The target is the biotin carboxyl carrier protein of acetyl-CoA carboxylase from the Bacteroidota/Chlorobiota group.

Target sequence: MEEKAKKPRFKSITVDETTYKTYTTKKFDERKPWEPDNPFKMVTFIPGTILKIFVKEGQEVKKGDTLLILEAMKMENEILAEINAKVKKIHAKVGDKIPKDYLFIEFE

Starting antibody Fv, numbered sequentially along each chain: VH: QVQLVQSGAEVKKPGASVKVSCKAFGYTFTSNIIHWVRQAPGQGLEWVGWILPKSGRTNYAQKFQGRVTMTRDTSISTAYMELSRLRSDDTAVYYCARAAIRHPDKVIWGQGTMVTVSS VL: DIQMTQSPSSVSASVGDRVTIACRASESVDDDLNWYQQRPGKAPQLLIYAANKLASGVPSRFSGSGSGTDFTLTINSLQPEDFATYYCQQDNGPTSTFGGGTKLEIK

Structure prediction before any mutation:
Amino acid sequence: MEEKAKKPRFKSITVDETTYKTYTTKKFDERKPWEPDNPFKMVTFIPGTILKIFVKEGQEVKKGDTLLILEAMKMENEILAEINAKVKKIHAKVGDKIPKDYLFIEFE
Amino acid sequence: QVQLVQSGAEVKKPGASVKVSCKAFGYTFTSNIIHWVRQAPGQGLEWVGWILPKSGRTNYAQKFQGRVTMTRDTSISTAYMELSRLRSDDTAVYYCARAAIRHPDKVIWGQGTMVTVSS
Amino acid sequence: DIQMTQSPSSVSASVGDRVTIACRASESVDDDLNWYQQRPGKAPQLLIYAANKLASGVPSRFSGSGSGTDFTLTINSLQPEDFATYYCQQDNGPTSTFGGGTKLEIK
């Protein structure tokens, strides 16, 4: 009698008061845990080139303020502040080619 | 072929307003910043402001805050600059320009629009 | 707004001369500095971007240098077609500013 493969099951992972369900398999369990978005640490979700930066370290920003322009897929994309915060560190400069998952701005 | 075509010359009296148009051809209008730059007769270039056509967000030179409004209509690929409470020293050629930072082959200027402000 | 001071305001030179034009920013603009050439009756044309990079089709006798606050445009072996007015432009941050211009007259 063939042993049935273990069916993937949802597990609950809590991220910033949000609970997520994920599949678990033998291969999945060996992967890095899914991590929550940290609104104080901004990372790129696509590669691109920094064209223009509107903020300086130490500057107060409000949700919706334009932080910088990123060129991706031949488009100039606005990157907006998602929170009210103070800019702690800018890890990029105009002209930089930034890969996916790069931390480019930290807030405090 | 990429081109910015501006509206025709205007003659205005002091205190009036003027609205200059800038229609884009041959590229995706929402992909790049549009700058407005003016030049009084015999004088240098003066930056007025820019607009991001996708969002409509603007930034203006401090000198023009409160008198200039930049808008766009993405359905007809057209940017606008409106300058109010005109004075004789607003007499100038007004240019629109597509800016493409670090892409010199994408920088295109319109032909200019002469605005004359006289009594 | 960042102020751009350009000098000299005019220069008269002969064909074959080497000419330099200076541009100073009131605060650092990193390398976000462009140079434009404007011939009489024409819209400006980009010469130099990112402080020192030639725009497409610009002759190699033109060069740019500098970073931060102090910038220079150099024309080596001046040609008759180089008579024009030259402007620096900063494009760092949310606003932009042109220098006052330098009129280059060829004898």

Every structure and outcome here comes from computational prediction, and none has been measured.

## Design 1: light D91E and N92Y

Are light D91E and N92Y deleterious to predicted binding of the target? Yes, they are, and the starting design remains the baseline, the best so far.

Light D91 holds target K52 through a salt bridge and a backbone hydrogen bond, while light N92 has no steady partner. The replacements lengthen the acid and put a bulky ring beside it. The variant cannot be placed reliably on the target, so its contacts cannot show which change is responsible.

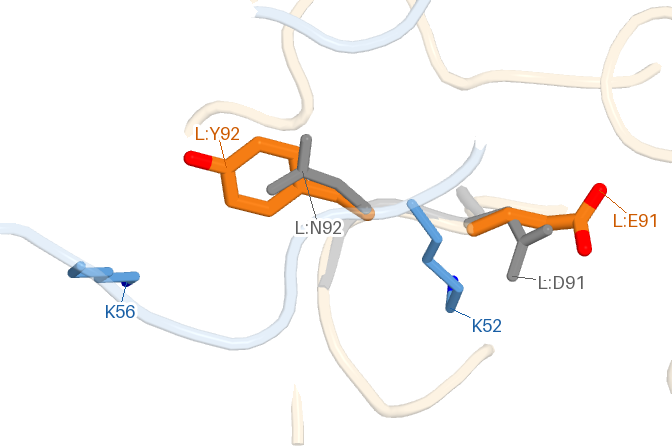
Light D91E and N92Y near target K52 and K56, with old side chains gray, new ones orange and target residues blue. Here and below, any dashes link polar atoms that lie close in one sampled model; a bond that most other predictions lack is treated as absent in the text.

## Design 2: heavy N32S and light D32Y

True or false: with heavy N32S and light D32Y, is the antibody predicted to bind less tightly than the baseline? True, and neither replacement is kept.

Heavy N32 lies against target E76 and hydrogen-bonds to it, and light D32 rests on target V94. A shorter serine may fail to reach E76, but the variant has no dependable pose, and the two effects cannot be separated.

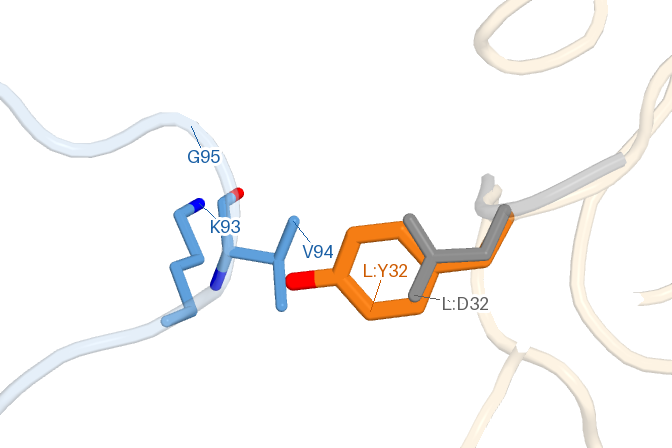
Light D32Y, overlaid on the earlier pose, near target K93, V94 and G95.

## Design 3: heavy I101L and R102N

Does the antibody gain or lose affinity with heavy I101L and R102N? It gains predicted affinity, and this design becomes the baseline.

The pose shifts. Heavy I101 lies against target L51 and K52, whereas leucine meets target I69 and E76. Heavy position 102 leaves target V94 and G95 and, as asparagine, only grazes target L51, E71 and E76. Heavy I33 and L52 now reach target F54, and heavy R57 reaches target L80. This added hydrophobic contact may outweigh the hydrogen bonds lost from heavy N32 to target E76 and from heavy H103 to target E71.

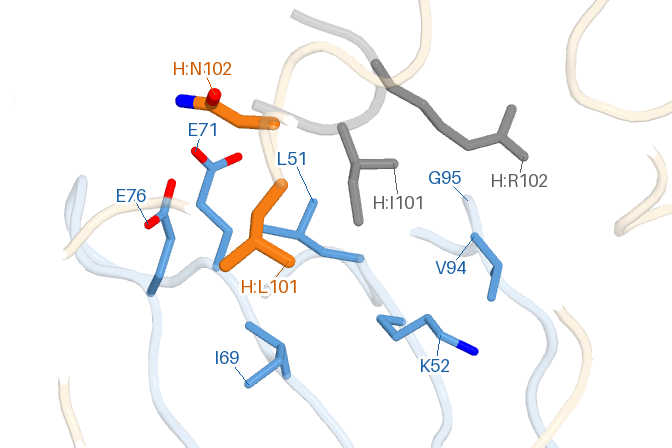
Heavy I101L and R102N among target L51, K52, I69, E71, E76 and V94.

## Design 4: light D30K and N92R

What do light D30K and N92R do to affinity for the target? They reduce it sharply in the prediction, so the baseline stands.

Light D30 brushes target K93, and light N92 hydrogen-bonds to target K56. Both replacements bring positive charge toward these lysines. Repulsion is a reasonable inference, although no reliable pose emerges to confirm it.

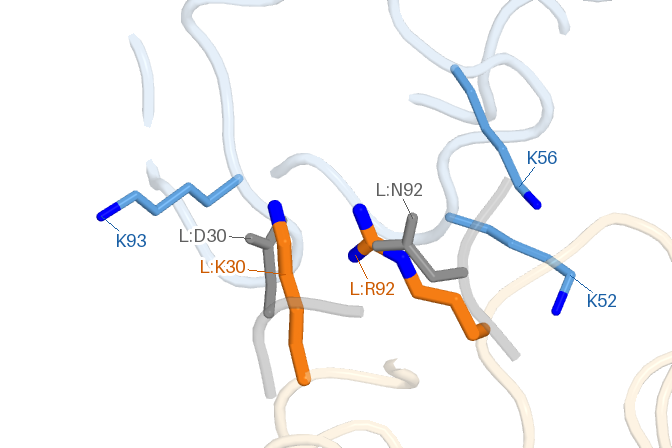
Light D30K and N92R near target K52, K56 and K93.

## Design 5: heavy L52W and light P94V

Are heavy L52W and light P94V deleterious to binding? Yes, the predicted harm is large, and both are dropped.

Heavy L52 fits against target F54 and E78, while light P94 lies along target F54, V55 and K56. Tryptophan may crowd this patch, and valine removes the ring that restrains the light loop. With the variant's placement uncertain, either change could be responsible.

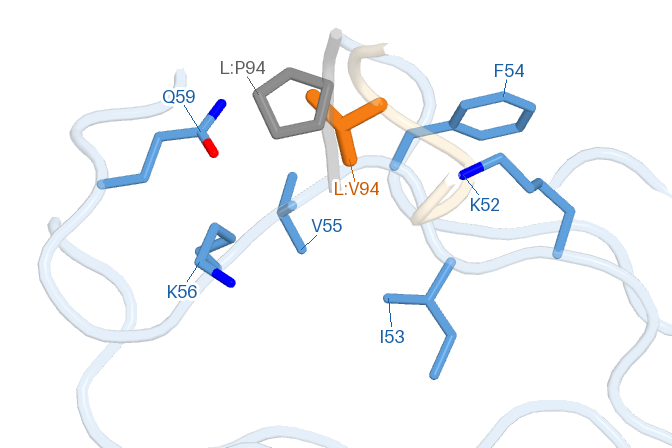
Light P94V, overlaid on the earlier pose, beside target F54, V55, K56 and Q59.

## Design 6: heavy L101G and light S28V

True or false: do heavy L101G and light S28V make binding less tight? True, modelled binding is far weaker, and the baseline is unchanged.

Heavy L101 contacts target I69 and E76, and light S28 makes a backbone hydrogen bond to target K56. Glycine removes the leucine's packing surface and loosens its loop, a plausible cost. The variant finds no clear pose, however, and the valine may contribute too.

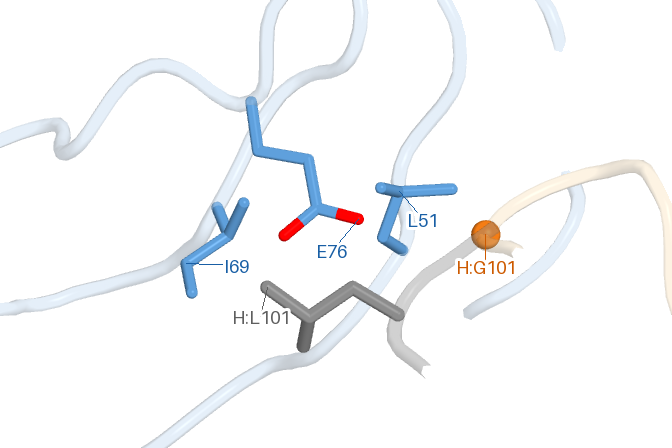
Heavy L101G beside target L51, I69 and E76.

## Design 7: light D32Y and D91E

Does the variant with light D32Y and D91E gain or lose affinity? It makes a large predicted gain, and both replacements enter the baseline.

Light Y32 keeps the aspartate's contact with target V94 and adds a hydrogen bond to that residue's backbone. A ring with a hydroxyl seems well suited to this partly nonpolar spot. Light E91 retains the salt bridge to target K52 without the backbone hydrogen bond. Light P94 gains contact with target Q59, while light S28 and N92 lose their hydrogen bonds to target K56, and light G93 loses its bond to target K52.

These replacements appear separately in the unsuccessful designs 1 and 2, so their value probably depends on their partners or on the shifted pose.

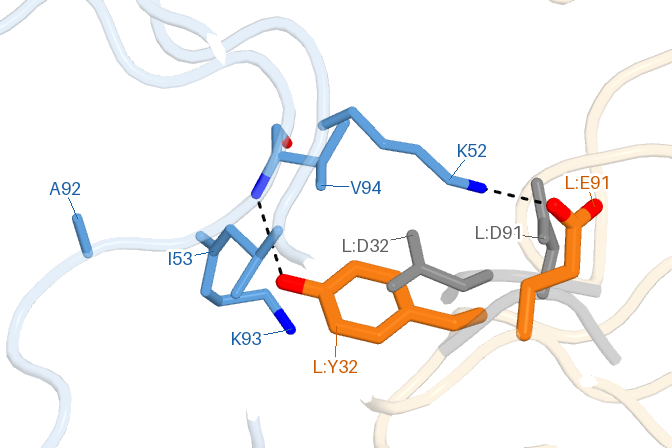
Light D32Y and D91E near target K52, I53, A92, K93 and V94.

## Design 8: heavy K54D and light P94A

What happens to affinity with heavy K54D and light P94A? It is predicted to fall steeply, and neither is retained.

Heavy K54 hydrogen-bonds to the backbone of target E76, while aspartate finds no lasting partner in this acidic region. Light position 94 trades target Q59 for packing and a backbone hydrogen bond with target F54. Other hydrogen bonds appear, but light E91 loses its salt bridge to target K52. The new bonds apparently do not repay the losses.

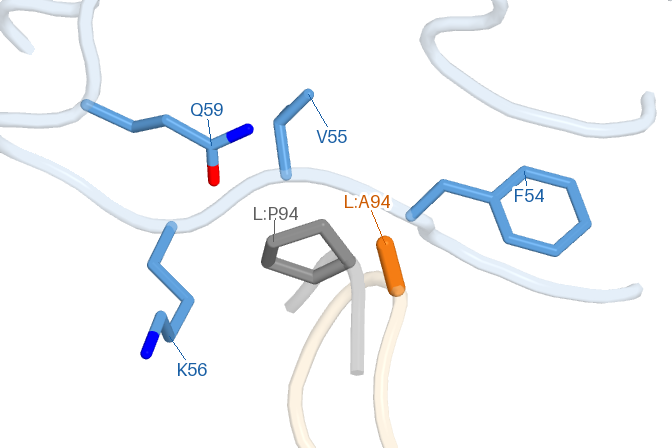
Light P94A beside target F54, V55, K56 and Q59.

## Design 9: light G93E and P94K

Are light G93E and P94K deleterious to binding? Yes, strongly so in the prediction, and the baseline holds.

Light G93 skims target residues I53 through K56, and light P94 rests against target Q59. Glycine and proline have unusual backbone preferences, so two long, charged side chains may distort or crowd this loop. There is no trustworthy pose to test that idea.

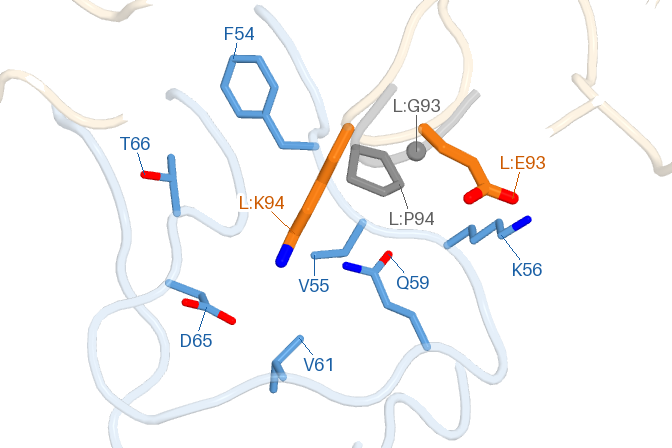
Light G93E and P94K, overlaid on the earlier pose, near target F54, V55, K56 and Q59.

## Design 10: heavy L101I and light Y32V

True or false: does the variant with heavy L101I and light Y32V bind less tightly? True, it is expected to bind much less tightly and is set aside.

Valine lacks the reach and hydroxyl that light Y32 offers target V94. Isoleucine branches closer to the backbone than heavy L101 and may fit differently against target I69 and E76. Both explanations are tentative because the new pose is unresolved.

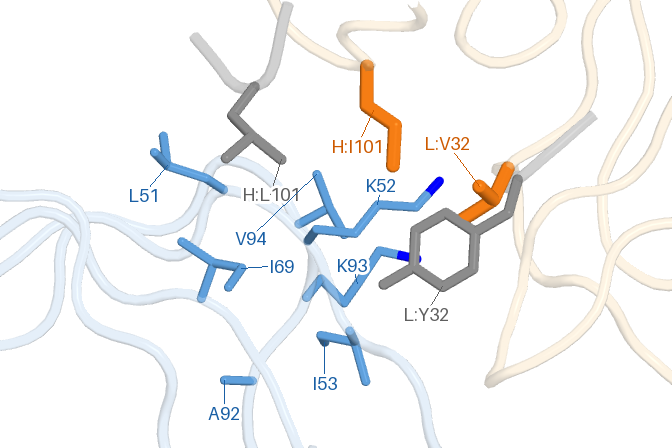
Heavy L101I and light Y32V, overlaid on the earlier pose, near target L51, K52, I69 and V94.

## Design 11: heavy A100D and N102R

Is affinity gained or lost with heavy A100D and N102R? It is gained in the prediction, and both are carried into the baseline.

Heavy N102 contacts target L51. Arginine instead lies against target E71 and E76, forms salt bridges with both, and hydrogen-bonds to the backbone of target K74. This restores the starting residue, which now faces an acidic patch suited to its charge. Heavy position 100 has no steady contact before or after, so arginine is the likelier contributor, although it is not tested alone.

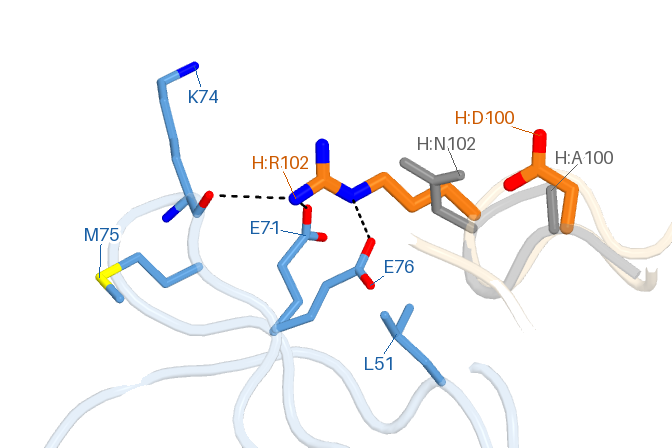
Heavy A100D and N102R near target L51, E71, K74, M75 and E76.

## Design 12: heavy L52D and S55R

What do heavy L52D and S55R do to affinity? They greatly reduce computed affinity and are discarded.

Heavy L52 nestles against target F54, I69 and E78, and aspartate keeps none of these contacts. Heavy S55 hydrogen-bonds to target E78, whereas arginine contacts target I69 and forms salt bridges with E76 and E78. Heavy R57 gains a hydrogen bond to target T66 but leaves L80, and heavy I33 and K54 also lose contacts. The extra salt bridges seem unable to make up for lost packing.

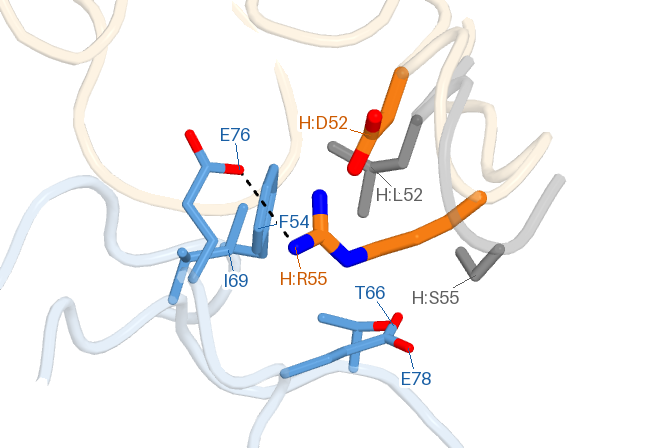
Heavy L52D and S55R near target F54, T66, I69, E76 and E78.

## Design 13: light D30E and D31Q

Are light D30E and D31Q deleterious to binding? Yes, predicted binding weakens, so both aspartates stay.

Each aspartate forms a salt bridge with target K93, and neither replacement holds a steady contact. Since glutamate keeps the charge, geometry probably matters too. Across the interface, target E76 gains hydrogen bonds with heavy N32 and L101, but loses its bond to heavy K54 and its salt bridge to heavy R102. It also ends up near the like-charged heavy D100.

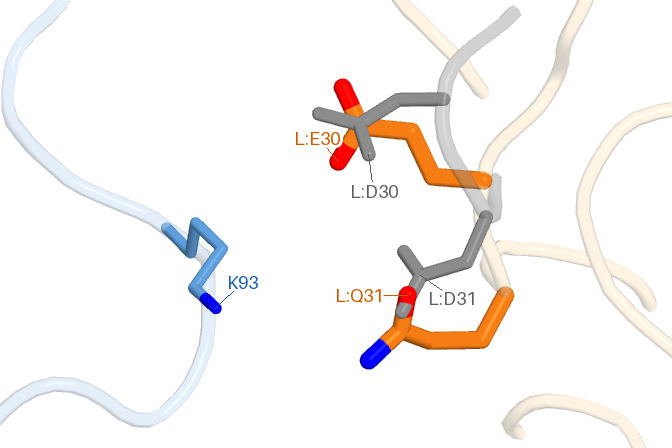
Light D30E and D31Q beside target K93.

## Design 14: heavy R57S and R102K

True or false: do heavy R57S and R102K loosen binding? False; predicted binding is roughly equal, and the baseline keeps both arginines.

Heavy K102 preserves the salt bridges to target E71 and E76, though not the hydrogen bond to the K74 backbone, suggesting that positive charge is the main need here. Heavy position 57 exchanges a salt bridge with target E78 and contact with L80 for a hydrogen bond to target T66. Light D31 loses its bridge to target K93.

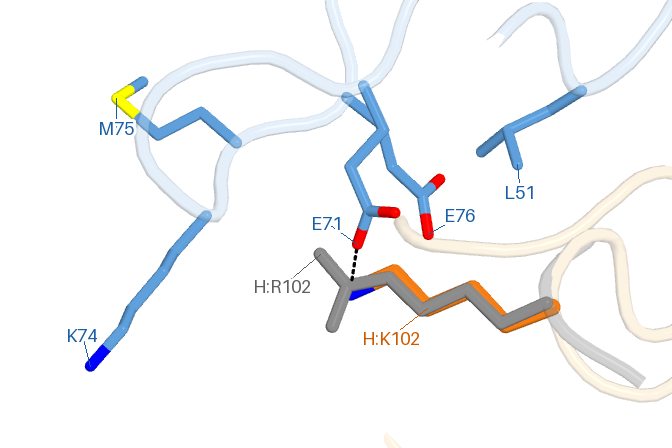
Heavy R102K near target L51, E71, K74, M75 and E76.

## Design 15: heavy K54Y and light P94S

Does the antibody gain or lose affinity with heavy K54Y and light P94S? It loses a great deal of predicted affinity, and neither is adopted.

Heavy Y54 only grazes target E78, giving up lysine's hydrogen bond to the target E76 backbone. Light S94, like alanine in design 8, leaves target Q59 for F54. Salt bridges from light E91 to target K52 and from heavy R102 to target E76 disappear. Both designs alter the same two positions, so their separate costs remain unknown.

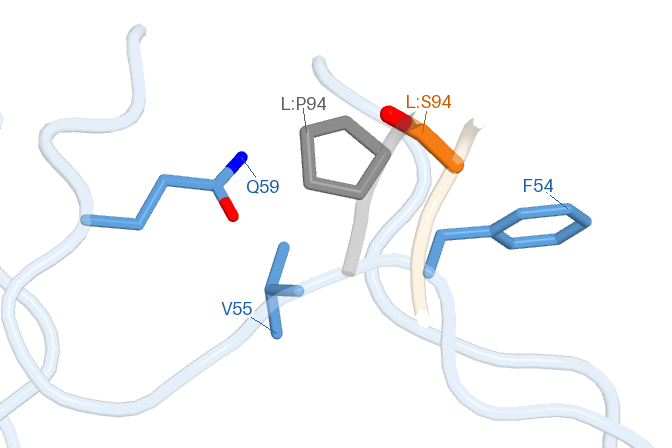
Light P94S beside target F54, V55 and Q59.

## Design 16: heavy L101I and light Y32D

How do heavy L101I and light Y32D affect affinity? They cut modelled affinity severely, leaving the baseline in place.

Heavy I101 keeps leucine's contacts with target L51 and I69 but misses E76. Light D32 loses both the packing and the hydrogen bond at target V94. Light S28 and N92 regain hydrogen bonds to target K56, but light D30 and D31 lose their bridges to target K93. Tyrosine may therefore help position its acidic neighbours, though its effect is not isolated.

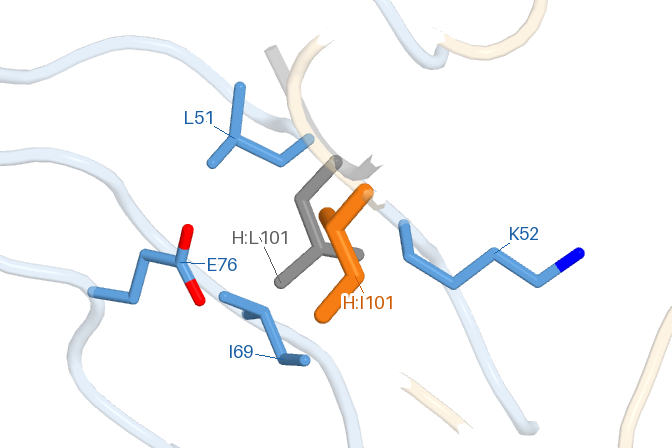
Heavy L101I near target L51, K52, I69 and E76.

## What the predictions favor

Design 11 is the best overall, with far better predicted binding than the start and a confidently modelled interface. It carries heavy A100D and I101L with light D32Y and D91E.

Final sequence: VH: QVQLVQSGAEVKKPGASVKVSCKAFGYTFTSNIIHWVRQAPGQGLEWVGWILPKSGRTNYAQKFQGRVTMTRDTSISTAYMELSRLRSDDTAVYYCARADLRHPDKVIWGQGTMVTVSS VL: DIQMTQSPSSVSASVGDRVTIACRASESVDDYLNWYQQRPGKAPQLLIYAANKLASGVPSRFSGSGSGTDFTLTINSLQPEDFATYYCQQENGPTSTFGGGTKLEIK

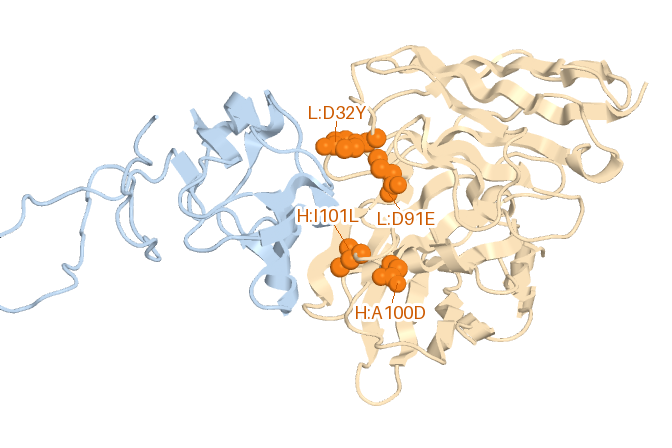
The whole final complex, with the target pale blue, the binder pale orange and side chains that differ from the start as orange spheres.

The predictions favor a hydrophobic centre, with heavy I33, W50 and L52 around target F54, and leucine at heavy 101 against target L51 and I69. On the acidic side, they favor a long positive side chain at heavy 102, arginine or apparently lysine, for target E71 and E76. Heavy K54 donates a hydrogen bond to the target E76 backbone, and heavy S55 and R57 engage target E78, although position 57 appears more tolerant.

On the light chain, they favor acids facing lysines: E27 for target K56, D30 and D31 for target K93, and E91 for target K52. Tyrosine at light 32 covers target V94, and proline at light 94 meets target Q59.

Because replacements come in pairs, warnings about single positions are inferences. The predictions argue against positive charges facing the target's lysines, a charged or oversized residue at heavy 52, and giving up heavy K54, heavy L101, light Y32 or light P94. They favor new polar contacts when the hydrophobic centre and the surrounding charge pairs are preserved.